Interviewer: What chemical problem does this site pose?

Designer: The target, an HD-GYP domain-containing protein from unclassified Elusimicrobiota, presents leucines, isoleucines and aromatic rings bordered by charges. A binder must cover the greasy surface without stranding those charges. Every structure and binding outcome here is computed, not measured.

Interviewer: The target sequence is: MIDAKDSYTGDHAGRARQKARRLAEELRMPAQMIRYVEYAALLHDIGKIGIDGGILSKPGKLTTEEYDEIKKHPAIGYQILSPIHFLGPVAQMVLYHQEWFNGMGYPEGLKGEEIPLGARIVATIDAWDAMRSDRPYRKALGTDIAESELTKGAGRQFDPQVVQAFLKLETAGWPPLDK

The starting design, a 77-residue minibinder, is: MSILEELDKDQNDYVDEELKKVTEENRQEKIGEAEKGLEYYKKVLKKAKGVSRKIIAKIFIKNMSKELEKLKKKFSQ

A model of the two together, with the target as the first chain:
Amino acid sequence: MIDAKDSYTGDHAGRARQKARRLAEELRMPAQMIRYVEYAALLHDIGKIGIDGGILSKPGKLTTEEYDEIKKHPAIGYQILSPIHFLGPVAQMVLYHQEWFNGMGYPEGLKGEEIPLGARIVATIDAWDAMRSDRPYRKALGTDIAESELTKGAGRQFDPQVVQAFLKLETAGWPPLDK
Amino acid sequence: MSILEELDKDQNDYVDEELKKVTEENRQEKIGEAEKGLEYYKKVLKKAKGVSRKIIAKIFIKNMSKELEKLKKKFSQ
């Protein structure tokens, strides 16, 4: 039964979970790690609870200071999740989901395979969903443009192997989750 | 089963497994830890915006409250 009470959130969560599972499978992760990636996709922005709501809902351009506040959400998410010990691997993926493959991300500037694979997966899915959604400051991008942006970002913001797998699945169609 | 229902179930199962490790010696320490965690997640819920984040925070609170209740009853006669 699909929860239609919050149509955007429920539908988005289902699509994010589907992408997380199928992408992790395509990248041949063990079954337990796939479950963690699904949770990471669900929980990656939970640290926004600790960010001023005025900043999160602001239409238009953010100041440098407002960006710096939002950049705290991966660490805040880690703090929220890490006391629930079975979520430890998930908390790590959440902590690093804003790292860039080329080392220019945050919070630690991790590069390449220093970034947990699950975090690299979540980063790609999050960027795709953001590009394909309307935002207060930007209309949703079309499929062709969003795919071009992922391709341009491969090796910089995104893991090239994750982007390759993502685009393969996007072209072929995402297999539905179990019924 | 939605991913939120799966998270709820997985946390409940984890709590049940951790309760098996509690002894008479460490029970009061575990109660203290659970009380602090519950207080923390109640603050998280109070700050939460949006339906999904509130539901997630409530799942954490529900399972930690259950853990605390069971800890207080363990070895109690």

In the model, does the mutant E6D+I56Y tighten or loosen the complex?

Designer: It loosens it greatly, leaving no reliable pose. Binder E6, in helix 1, normally forms salt bridges with target R17 and R35, while I56, in helix 3, rests against target L43 and I46. Aspartate may fall short, or tyrosine may crowd the patch.

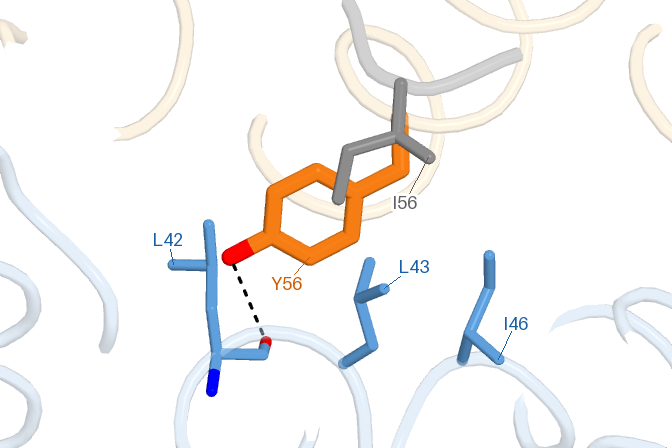
I56Y beside target L42, L43 and I46, with the old side chain gray, the new one orange and target residues blue. Here and below, any dashes link polar atoms that lie close in one sampled model; only those that persist from model to model count as bonds in the text.

Interviewer: Would S2E likely compromise the binder's hold?

Designer: Unlikely; the predicted hold tightens, and this becomes the working design. Both side chains, in the binder's opening loop, only graze target R17. Glutamate may add longer-range attraction to that arginine.

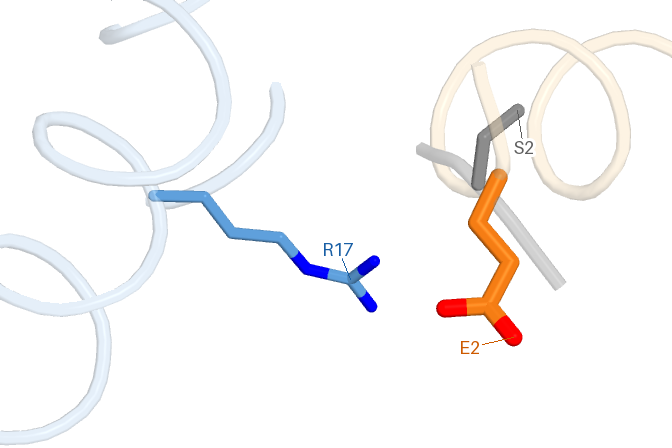
S2E near target R17.

Interviewer: What happens to binding with D10T+Y14R?

Designer: Predicted binding deteriorates sharply, with no dependable pose. On helix 1, D10 pairs with target R35 and hydrogen-bonds to Y39, and binder Y14 lies against target H85 and F86. Losing an acid while adding a positive charge plausibly suits this region poorly.

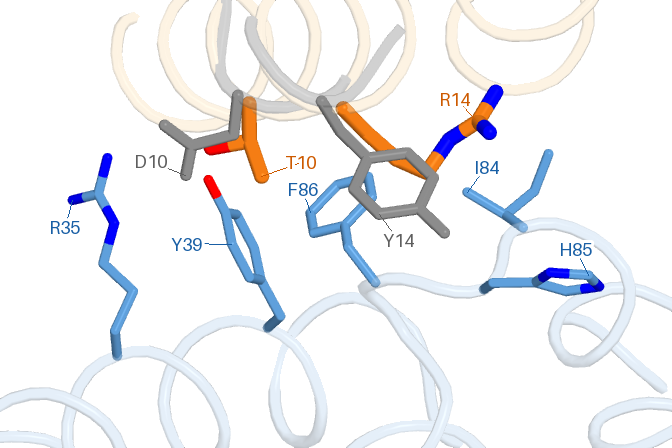
D10T+Y14R overlaid on the earlier pose, with target R35, Y39, H85 and F86.

Interviewer: Is Y40H+A48M beneficial, detrimental or neutral?

Designer: Strongly detrimental in the model. In helix 2, binder residue 40 trades packing on target I80 for a hydrogen bond to the Q79 backbone and contact with P83. Binder loop residue 48 shifts from target I49 to I46. Helix 1 also loses contacts with target L42 and L87, suggesting a disturbed fit.

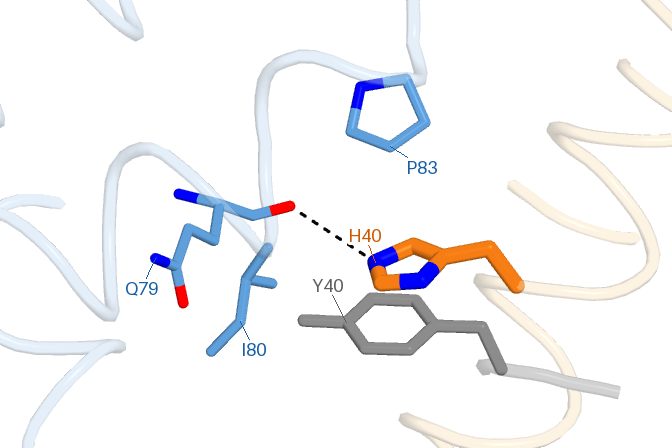
Y40H with target Q79, I80 and P83.

Interviewer: Briefly, how does K47N+A48Q change binding?

Designer: It severely erodes predicted binding, and the pose becomes uncertain. Binder K47 only brushes target I49, but A48 packs against it. A larger, polar glutamine may fit badly there, though neither mutation is isolated.

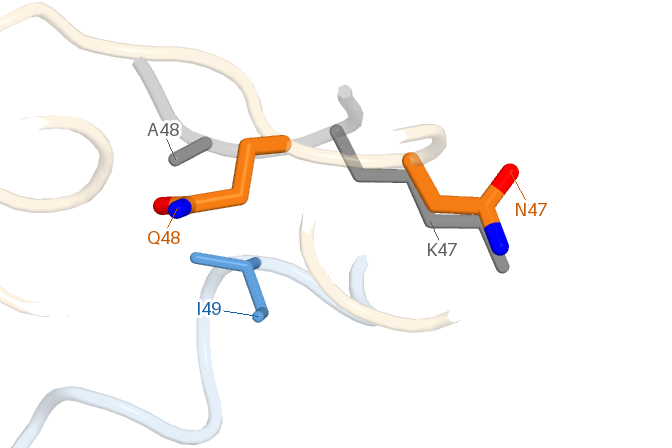
K47N+A48Q beside target I49.

Interviewer: Does Y14L tighten or loosen the modelled complex?

Designer: It loosens it drastically, with no credible pose. The binder's ring covers target H85 and F86. Leucine is still hydrophobic, but its branched shape may suit that spot poorly.

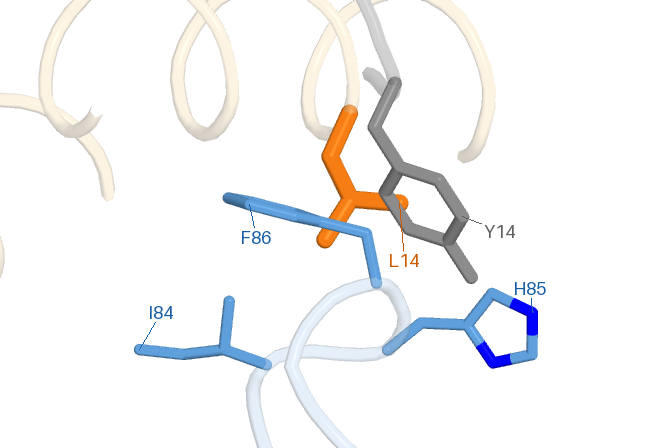
Y14L with target I84, H85 and F86.

Interviewer: Would M1F+Y41R compromise the hold?

Designer: Yes, badly; the prediction offers no trustworthy pose. Binder M1 touches target G10 and A13. Y41, in helix 2, hydrogen-bonds to the target's I80 backbone and packs against I80, P83 and I84. Placing arginine's charge on that greasy patch could be costly, although M1F may contribute.

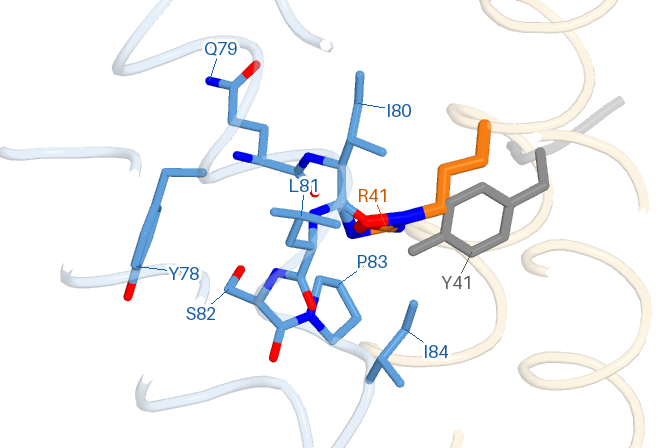
Y41R with target I80, P83 and I84.

Interviewer: What happens with S52E?

Designer: Predicted binding falls steeply, and no clear pose emerges. S52, in helix 3, sits against target Y8 and hydrogen-bonds to its backbone. Glutamate may be unable to reproduce that close fit in this design.

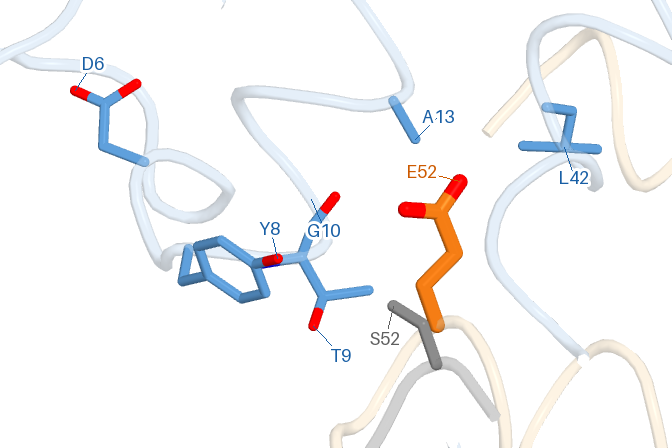
S52E with target D6, Y8, G10 and A13.

Interviewer: Which label fits Y41H?

Designer: Strongly detrimental, by prediction. Histidine keeps the hydrogen bond to the target's I80 backbone and still touches I80 and I84, but loses P83. That modest change hardly explains so large a drop.

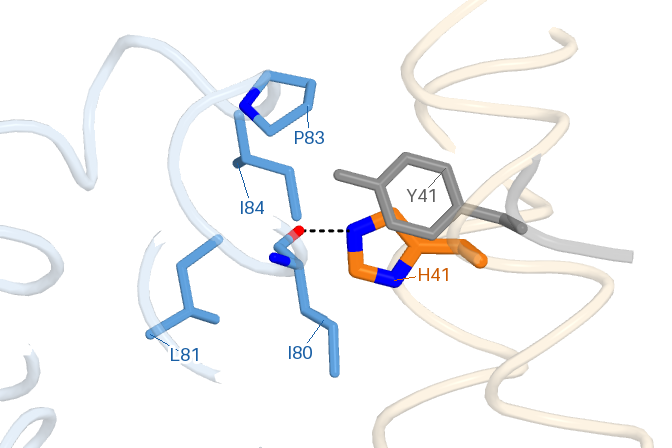
Y41H with target I80, P83 and I84.

Interviewer: How does Q11Y change binding?

Designer: It leaves predicted binding about as it is, and is not kept. From helix 1, tyrosine meets target I84 and F86, as glutamine does. Any benefit from the ring may be offset by binder E6 and L7 losing packing against target R35 and L87.

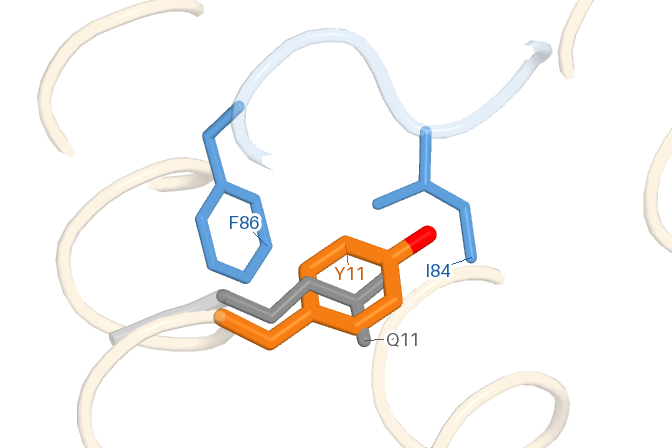
Q11Y with target I84 and F86.

Interviewer: Does Y41Q+I56V tighten or loosen the complex?

Designer: The modelled complex loosens greatly. Binder Q41 preserves the hydrogen bond to the target's I80 backbone but none of the ring's packing, while V56 keeps isoleucine's partners, target Y8 and L43. The hydrogen bond alone seems insufficient, though valine may share the blame.

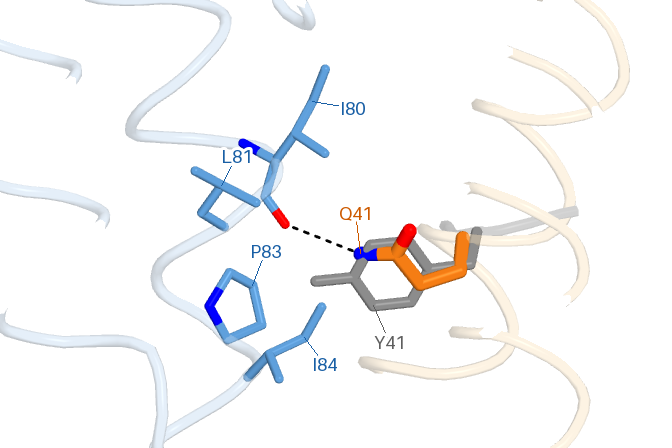
Y41Q with target I80, P83 and I84.

Interviewer: Would Q11Y+Y41H compromise the hold?

Designer: Unlikely; the predicted hold tightens, and both mutations enter the working design. Binder Y11 covers target I84 and F86, while H41 keeps its backbone hydrogen bond and rests on target P83. Binder V44 and L45 now reach target I80. Neither mutation helps alone, so perhaps the larger residue at 11 complements the smaller ring at 41.

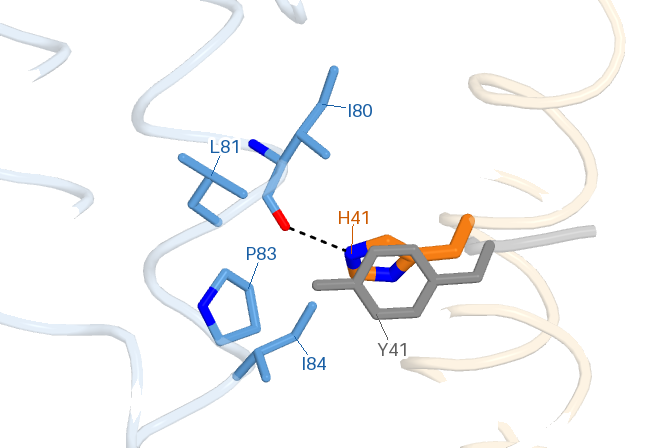
Y41H beside target I80, L81, P83 and I84.

Interviewer: What happens with S52E+A57M?

Designer: Predicted binding improves, making this the working design. In helix 3, A57 has no steady partner, whereas methionine reaches target I49 and I80. Binder E52 gives up serine's packing on target Y8 and only skims the surface. Filling a hydrophobic gap is the plausible gain, but A57M is not isolated, and the background has changed since S52E alone.

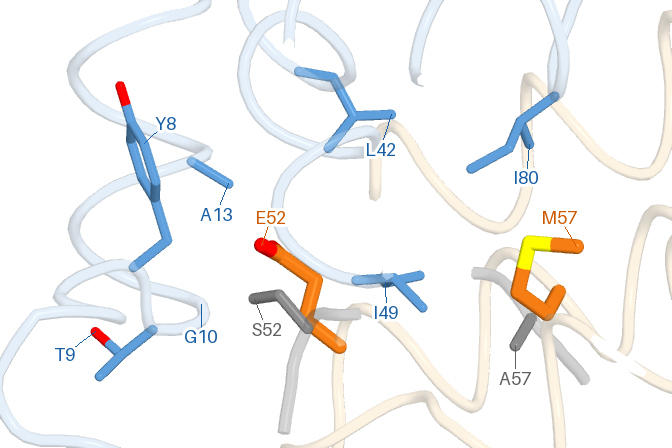
S52E+A57M with target Y8, L42, I49 and I80.

Interviewer: Which label fits E52T+R53K?

Designer: Neutral in the model, so the working design stands. Binder T52 regains packing on target Y8. At binder position 53, lysine swaps arginine's salt bridge with target D6 for one with D45, keeps I49 and adds I46. The two arrangements appear comparable.

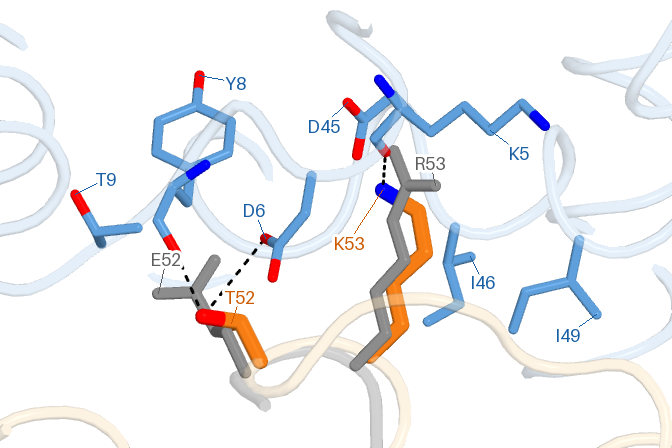
E52T+R53K with target D6, Y8, D45 and I49.

Interviewer: How does E6I+I56P change binding?

Designer: It erodes predicted binding. Binder I6 touches target R35 but forfeits both salt bridges and the backbone hydrogen bond to Y39. Binder P56 keeps target L43 and I46 and trades L42 for Y8, but proline may strain helix 3. Binder R53 also loses its bridge to target D6.

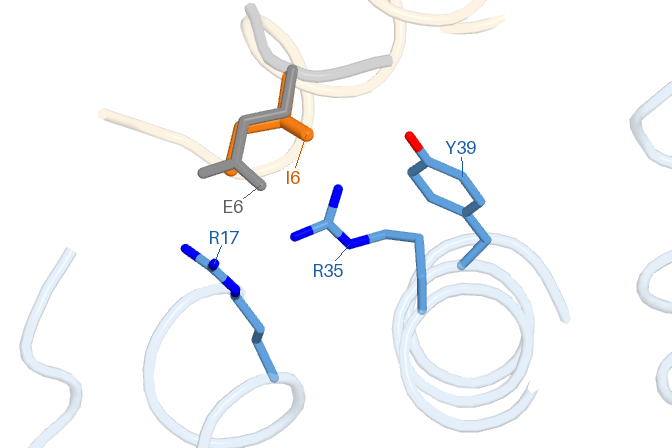
E6I with target R17, R35 and Y39.

Interviewer: Does Y14A+R53P tighten or loosen the complex?

Designer: Neither; the modelled complex holds about as well, and the mutations are not kept. Binder A14 still touches target F86. P53 loses the salt bridge to target D6 but packs on Y8 and I49. Neither the ring nor the charge seems essential here, and the contacts do not explain why alanine is tolerated when leucine earlier is not.

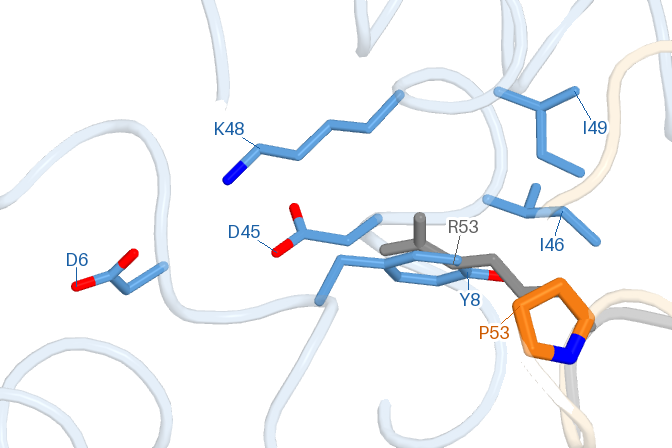
R53P with target D6, Y8 and I49.

Interviewer: Would N12S compromise the hold?

Designer: Unlikely; the predicted hold stays level, and the working design is unchanged. Neither side chain at this helix 1 position steadily contacts the target. Binder Y14 picks up target H85, without evident benefit.

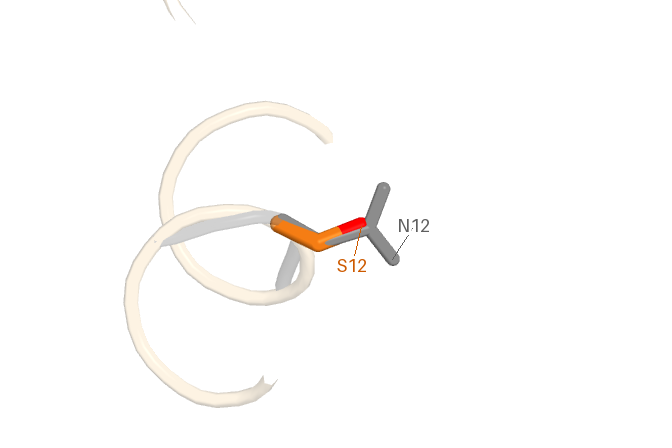
N12S, with no target residue close enough to draw.

Interviewer: What happens with D10S+I56Q?

Designer: Predicted binding deteriorates sharply. Binder S10 keeps its contacts with target Y39 and F86 but loses the R35 salt bridge. Binder Q56 hydrogen-bonds to the target's L42 backbone, yet puts a polar amide against L43 and I46. Either change could be costly.

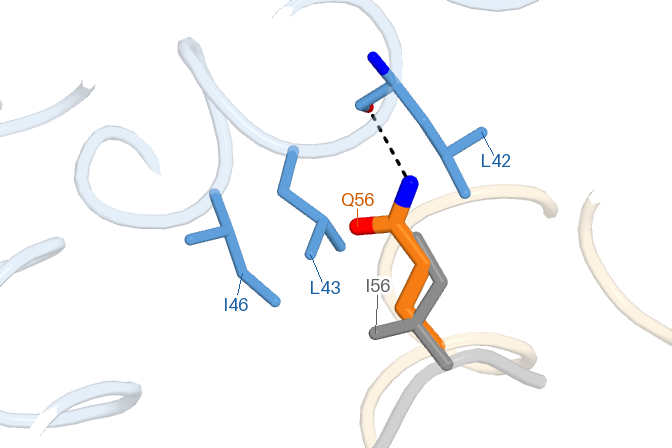
I56Q with target L42, L43 and I46.

Interviewer: Which design comes out best?

Designer: The one carrying S2E+Q11Y+Y41H+S52E+A57M. It has a confidently modelled interface and is predicted to bind far better than the start.

Its sequence is: MEILEELDKDYNDYVDEELKKVTEENRQEKIGEAEKGLEYHKKVLKKAKGVERKIIMKIFIKNMSKELEKLKKKFSQ

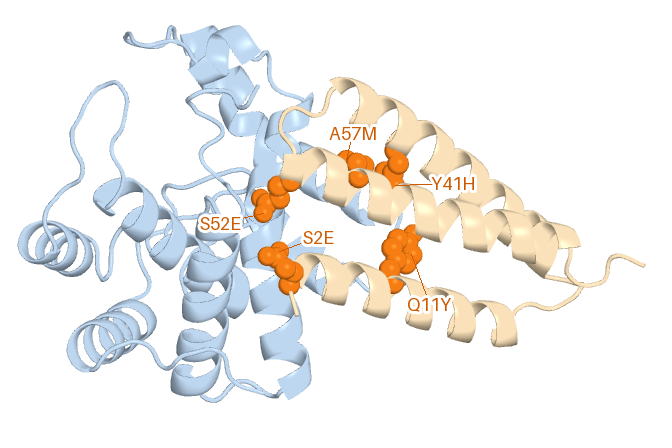
The final complex, with the target pale blue, the binder pale orange and the changed side chains as orange spheres.

Interviewer: What does this target want from a binder?

Designer: The predictions favor acids on helix 1, with E6 and D10 facing target R17 and R35, and E2 nearby. They favor broad hydrophobic coverage: binder I3, L4 and L7 over target Y39 and L42, I56 on L43 and I46, V44 and M57 across I49 and I80, A48 on I49, and F60 against L81, I84 and L87.

Around target I80 to F86, they favor binder Y40 and the pairing of Y11 with H41, whose ring both packs and hydrogen-bonds to the backbone. Binder positions 12 and 53 look more forgiving, while 14 and 52 appear to depend on context.

The models argue against altering E6, D10, A48 or I56, although those changes always come in pairs. They also disfavor leucine at binder position 14, and giving up the ring at 41 or putting a charge there. Above all, they favor judging mutations together, since one that hurts alone can belong to a better combination.